Engineer: The target is a universal stress protein: MYAHLLLSTDGSEVAKNGLRHGIALAKALKAKVTVIAVTEPLPIDYGSGHASGWIPSQHEMDVFDAASKQRAGNFLDQARGMAEQAGISAELLHVPNAHPATTIIATAKSGGCDLIVMGSHGRRGLKKLFLGSQTSEVLADGSVPVLVVHNEQK

The starting design is a 64-residue minibinder: MKRITVDGDEFEIPEEAFKLKAKQNYLIIKKSKDGEILLLIPNDLSLAEYYVEKGYKIKGEIKN

Modelled complex:
């Protein structure tokens, strides 16, 4: 059975469903838990068609990085609270300025995680399992097994 | 996209999700319609037994 679960969060309700399920599973399995929040880099638009491209200043990059850190901290604090309510401890990890799927896979490998738990998006009014691009990319890599949690949207 | 019918419901899953290098098979499992929880899990006997004991039904398998 699995010994170390990697749970991902982006603060969405979909991700919280994955966290809740993954924490309950980890408790039942007596498995270790790592919760990862990956924040993407500042989006830069080079396709404006103007002769001079826009490049963010160091100040704008610093403001963006601080905001990302604060958001990820909030997500991870929520995950910590959920784990504490379940009576388990969790390792919390923020990886800034990174591609989520690639980072989740690499973190699972380097951290010795043997199962990745992720939420999936539902479509309103349809009973469809919709795998977002991040979840699909992690699943398609195949180097670490994935458990996908889907809850119907009200 | 690949369409899968589970317990009379139709689901769409990207085809790339089934092209796994590790030859990992997956199960589609569902708790009763009152619970409305659908999981995609590795086809691992111990894990599947755990979920069946929790009231989940195996609805399909994705073979690689």
């Amino acid at each position: 059975m699995y010994a170390h679960l990697l749970l991902s969060t982006d603060g969405s309700e979909v991700a919280k469903n994955g966290l809740r399920h993954g924490i309950a599973l980890a408790k039942a399995l007596k498995a270790k838990v790592t919760v990862i929040a990956v924040t993407e880099p500042l989006p830069i638009d080079y396709g404006s068609g103007h002769a001079s491209g826009w490049i963010p200043s160091q100040h704008e990059m610093d403001v963006f990085d601080a905001a990302s850190k604060q958001r990820a901290g909030n997500f991870l604090d929520q995950a910590r609270g959920m784990a504490e309510q379940a009576g388990i401890s969790a390792e919390l990890l923020h990886v800034p300025n990174a591609h989520p799927a690639t980072t989740i896979i690499a973190t699972a490998k380097s951290g010795g995680c043997d199962l990745i738990v992720m939420g999936s998006h539902g479509r309103r009014g349809l009973k469809k399992l919709f795998l977002g691009s991040q979840t699909s990319e992690v699943l398609a890599d195949g180097s670490v097994p994935v458990l996908v949690v889907h809850n119907e949207q009200k | 996209m690949k369409r899968i019918t589970v317990d009379g419901d139709e689901f769409e899953i990207p085809e790339e999700a089934f092209k796994l290098k590790a030859k990992q098979n997956y199960l589609i499992i569902k708790k009763s319609k009152d619970g409305e929880i659908l999981l995609l899990i590795p086809n691992d006997l111990s894990l599947a037994e755990y979920y069946v004991e929790k009231g989940y039904k195996i609805k399909g398998e994705i073979k690689n």

How does it sit?

Analyst: The structures and binding effects here are plausible, but all are computed rather than measured. The binder's fourth strand pairs with a target strand, its Leu38 and Leu40 making backbone hydrogen bonds to target His150 and Val148. On one side, its second strand and first helix meet target Leu129, Leu139 and Ala140. On the other, its second helix covers target Met1, Tyr2, His21 and Leu25.

Engineer: The first round changes binder Ala17 to Trp, Gln24 to Val and Ser46 to Trp. What happens?

Analyst: It ranks lower than the start, which stays the running best. In the first helix, Trp17 reaches target Leu129, Leu131 and Val148 instead of Leu139, while Val24 has no stable partner. Position 46 trades target Met1 for Leu29. Binder Leu20 and Tyr26 lose contacts, so the added bulk may displace that side.

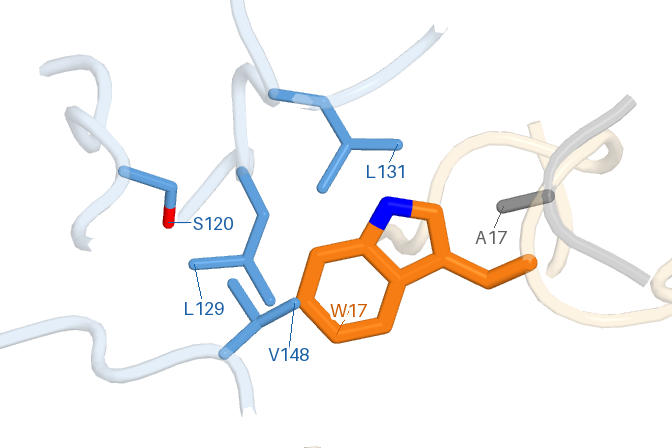
Ala17 to Trp near target Leu129, Leu131 and Val148, with the old side chain gray, the new one orange and target residues blue. These views use one predicted model apiece and draw its polar contacts as dashes; the description keeps to bonds found in a majority of the models.

Engineer: What about Phe11 to Asp with Leu40 to Ser?

Analyst: The pair is predicted to be neutral and is not kept. Asp11 gives up the phenylalanine's contact with target Leu129, and the binder shifts. Ser40 keeps the backbone bond to target Val148 and adds a hydrogen bond to target His150, which may compensate.

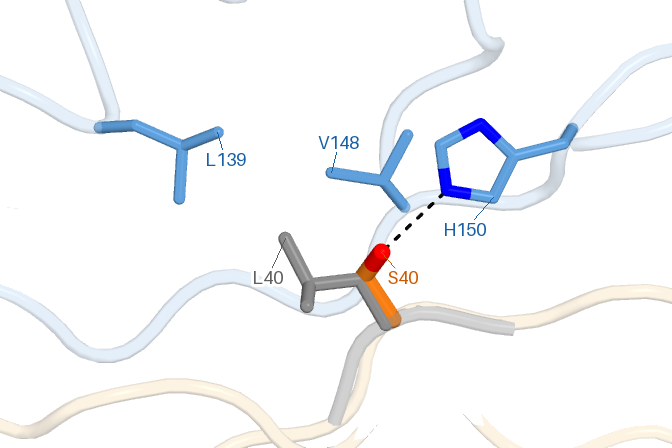
Leu40 to Ser beside target Leu139, Val148 and His150.

Engineer: And Ala17 to Ile with Ile37 to Tyr?

Analyst: That scores below the start. Tyr37, on the fourth strand, lies against target Glu152 and Gln153, where isoleucine only grazed His150 and Asn151. Position 17 moves from target Leu139 to Leu131, the pose shifts, and binder Leu20 again leaves target Ala140. A larger residue at 17 may unseat the helix.

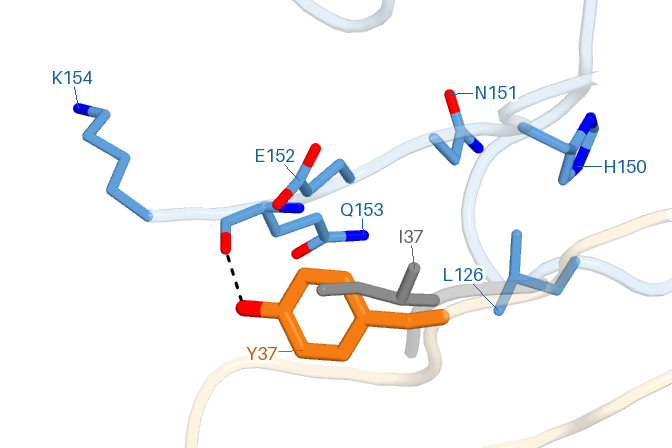
Ile37 to Tyr along target His150 through Lys154.

Engineer: How do Lys21 to Leu, Leu27 to Tyr and Ser46 to Lys fare?

Analyst: They rank higher and become the running best. Lys21 in the first helix had no lasting contact, whereas leucine rests on target Leu139. Position 27 stays off the interface, and Lys46 only brushes target Met1, which serine lay against. The new hydrophobic pairing is a plausible cause, though no replacement is isolated.

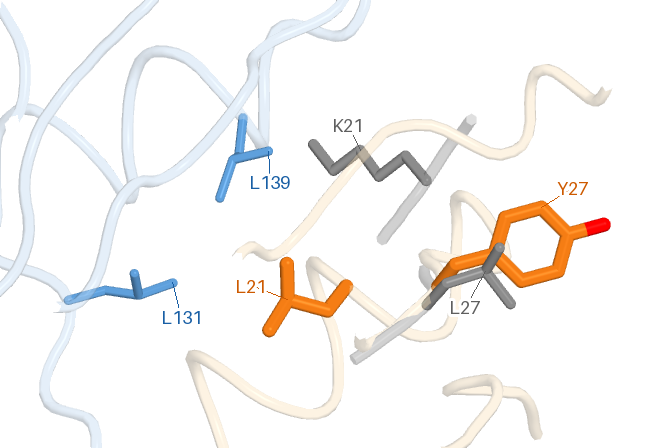
Lys21 to Leu and Leu27 to Tyr, with target Leu131 and Leu139.

Engineer: What comes of Asp9 to Leu and Lys33 to Glu?

Analyst: The predicted effect is positive, and both carry forward. Asp9, on the second strand, formed a salt bridge with target Lys127 but also sat near negatively charged target Glu152. Leu9 engages neither, and loop position 33 stays free. Relieved repulsion may help, as may binder Met1 and Glu10 now meeting target Phe130 and Lys128.

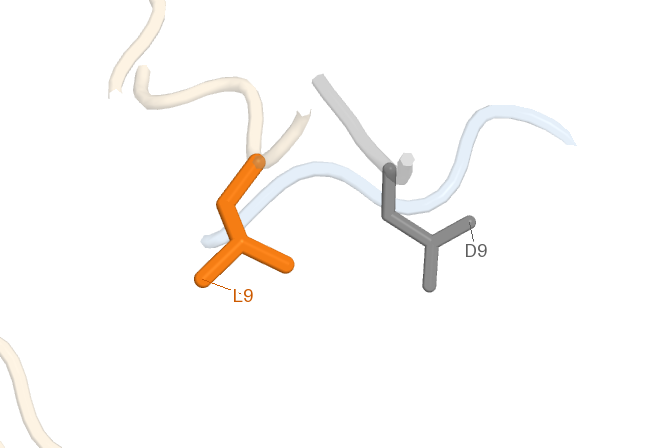
Asp9 to Leu, with no target residue near enough to draw.

Engineer: And Ile37 to Ala with Leu39 to Pro?

Analyst: This is predicted to be strongly deleterious. Leu39 lay against target His21 and Val149, whereas proline hardly reaches the target; position 37 remains marginal. Binder Glu36 also loses its backbone bond to target Glu152. Proline lacks an amide hydrogen and restricts the backbone, so it probably distorts the pairing strand.

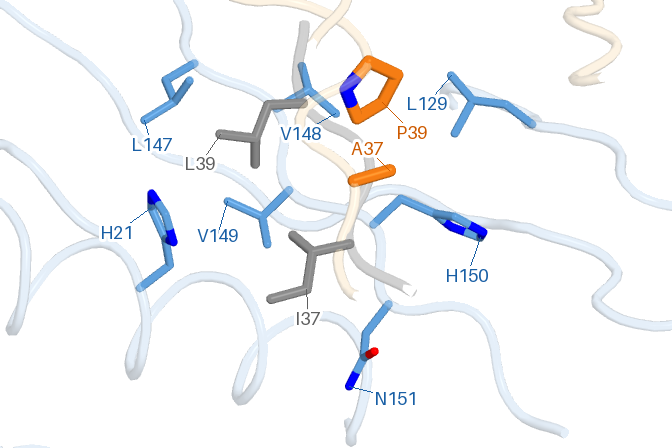
Leu39 to Pro and Ile37 to Ala near target His21, Val149 and His150.

Engineer: What about Gln24 to Asn and Tyr51 to Phe?

Analyst: They score far below the running best. Tyr51, in the second helix, touched target His21 and hydrogen-bonded to it. Phenylalanine, lacking the hydroxyl, keeps only the contact with target Leu147. Position 24 loses just a faint touch on target Gly142, making the hydroxyl the likelier cause.

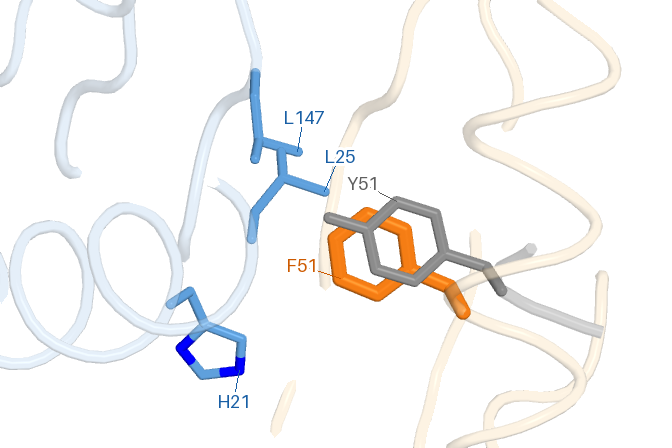
Tyr51 to Phe beside target His21, Leu25 and Leu147.

Engineer: How about Glu10 to Ala, Ile37 to Val and Leu39 to Trp?

Analyst: That round ranks far lower. Glu10 had met target Lys128 and Leu129, and Leu39 target His21 and Val149, but this variant cannot be placed reliably, so its contacts are unknown. Tryptophan may simply be too large for the site.

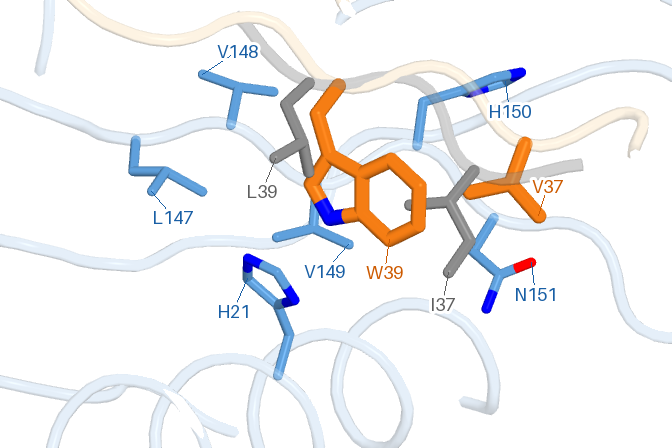
Leu39 to Trp and Ile37 to Val, with target His21 and Leu147 through Asn151.

Engineer: And Glu36 to Phe with Leu40 to Glu?

Analyst: The predicted effect is strongly negative. Loop position 36 keeps its contacts with target Glu152. Glu40 holds target Val148 and hydrogen-bonds to His150, but drops the leucine's contacts with target Leu129 and Leu131. Since serine was tolerated earlier, the trouble may be a charge among hydrophobic residues more than polarity itself.

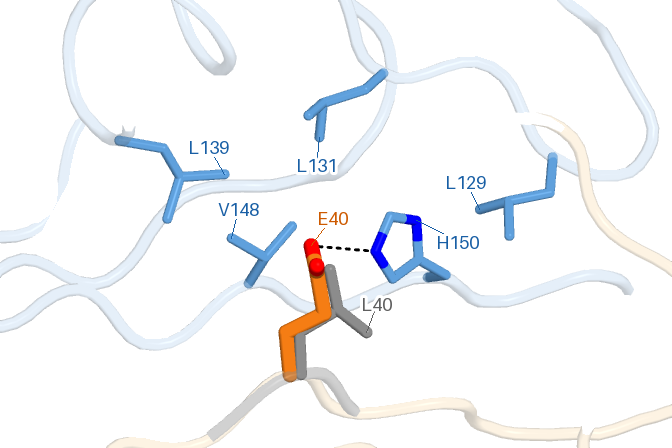
Leu40 to Glu among target Leu129, Leu131, Val148 and His150.

Engineer: What do Lys30 to Leu and Pro42 to Thr do?

Analyst: Together they rank far lower. Position 30 has no stable contact either way. Pro42, just past the fourth strand, sat against target Pro145 and Val146; threonine instead hydrogen-bonds to the Val146 backbone. The binder shifts and its Tyr26 loses its own bond to that residue, suggesting that proline keeps the loop in register.

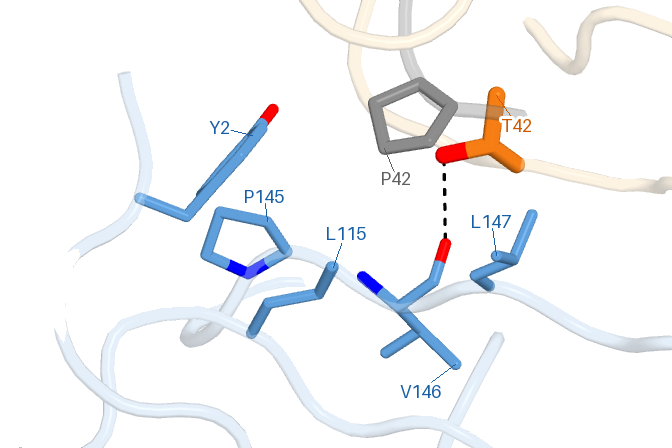
Pro42 to Thr near target Pro145, Val146 and Leu147.

Engineer: And Lys31 to Glu with Glu61 to Ile?

Analyst: These are predicted to be beneficial and join the running best. The positions, on the third and fifth strands, make no consistent target contact before or after, so the contacts do not explain the gain.

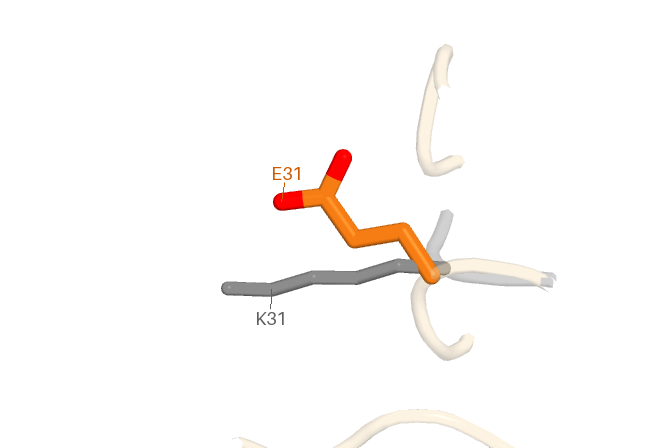
Lys31 to Glu, with no target residue within drawing range.

Engineer: How do Tyr26 to Val, Lys30 to Asn and Leu39 to Val compare?

Analyst: They score far below the new running best. Loop residue Tyr26 leaned on target Leu139 and hydrogen-bonded to the target's Val146 backbone; valine does neither. Val39 loses target His21 and Val149, and Asn30 a slight touch on target Glu152. Both valines seem too short, though their effects cannot be separated.

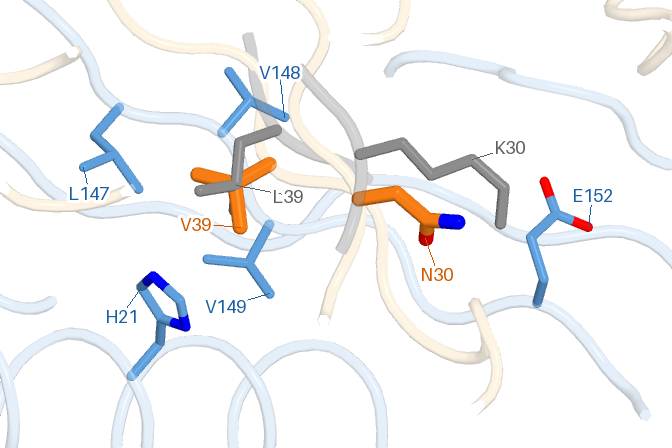
Leu39 to Val and Lys30 to Asn, with target His21, Val149 and Glu152.

Engineer: What about Ala17 to Val and Tyr26 to Pro?

Analyst: The pair is predicted to be strongly deleterious. Val17 touches target Ser136, as alanine does by now, but Pro26 loses both tyrosine contacts. That echoes the previous round and points toward Tyr26, although extra bulk at 17 may contribute.

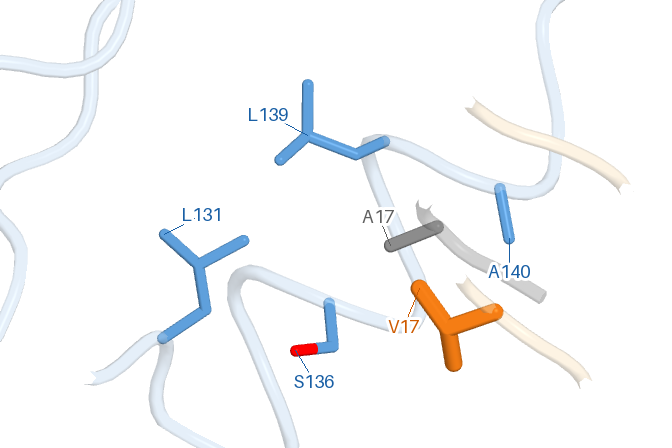
Ala17 to Val near target Leu131, Ser136 and Leu139.

Engineer: And Pro42 to Val, Asp44 to Glu and Tyr50 to Phe?

Analyst: That design ranks far lower. Glu44 keeps the aspartate's hydrogen bond to target Tyr2. Phe50 stays on target Leu25 but exchanges Ala28 for Met1 and Leu29. Val42 only skims the target, and the pose shifts again, consistent with a role for the proline without proving it.

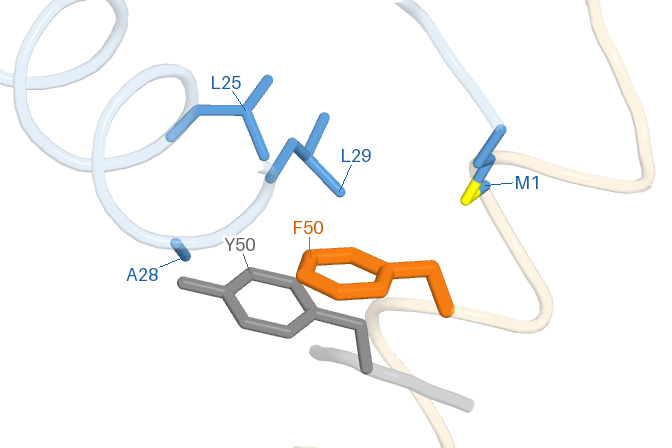
Tyr50 to Phe among target Met1, Leu25, Ala28 and Leu29.

Engineer: What follows from Glu12 to Ile, Ile37 to Val and Leu40 to Ile?

Analyst: They score about level with the running best, which stands. On the second strand, Ile12 loses salt bridges to target Arg123 and Lys128, but keeps the backbone bonds to target Leu129 and Leu131 and gains contact with Phe130, perhaps an even trade. Val37 and Ile40 reproduce the old contacts.

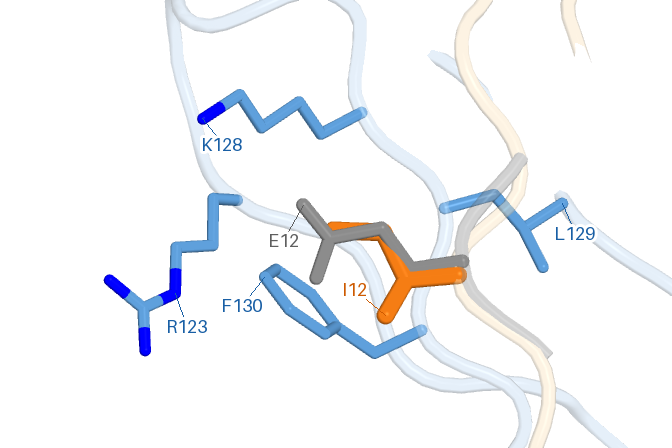
Glu12 to Ile beside target Arg123, Lys128, Leu129 and Phe130.

Engineer: And Lys30 to Glu with Tyr56 to Glu?

Analyst: The predicted effect is large and negative. Position 30 swaps a glancing contact with target Glu152 for one with Lys127, and position 56, on the fifth strand, loses one with target His21. Such small changes explain little; the binder's own fold might suffer.

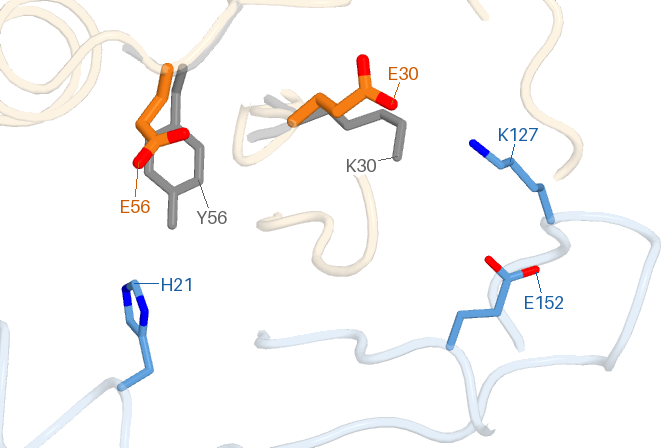
Lys30 to Glu and Tyr56 to Glu, with target His21, Lys127 and Glu152.

Engineer: Which design is best overall?

Analyst: The one carrying Asp9 to Leu, Lys21 to Leu, Leu27 to Tyr, Lys31 to Glu, Lys33 to Glu, Ser46 to Lys and Glu61 to Ile. It ranks far higher than the start, with a confidently predicted interface: MKRITVDGLEFEIPEEAFKLLAKQNYYIIKESEDGEILLLIPNDLKLAEYYVEKGYKIKGIIKN

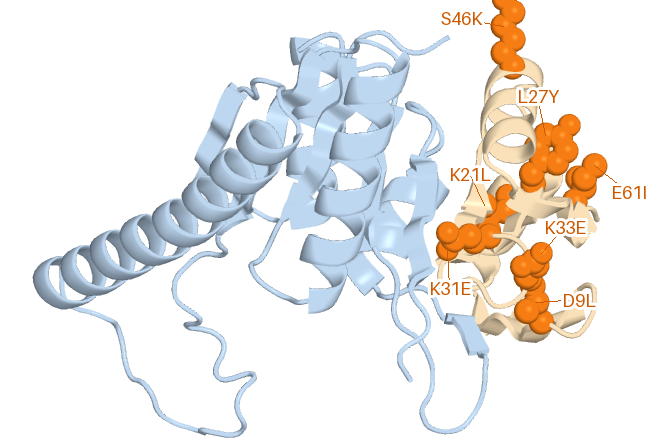
The final complex, with the target pale blue, the binder pale orange and the changed side chains as orange spheres.

Engineer: So what does this target want from a binder?

Analyst: The predictions favor backbone pairing along two stretches: binder positions 36, 38 and 40 with target Glu152, His150 and Val148, and binder 10 and 12 with target Leu129 and Leu131. Side-chain preferences are inferences, because replacements came in groups. On the binder, they point to leucine at 39, proline at 42, and tyrosines at 26 and 51 for hydrogen bonds to target Val146 and His21. A small residue at 17 is also favored, as is a hydrophobic one at 21 facing target Leu139.

Binder positions 12 and 40 allow some variety while their backbone bonds persist. The predictions argue against glutamate at 40, against proline, valine or tryptophan at 39, and against glutamates at 30 and 56 together.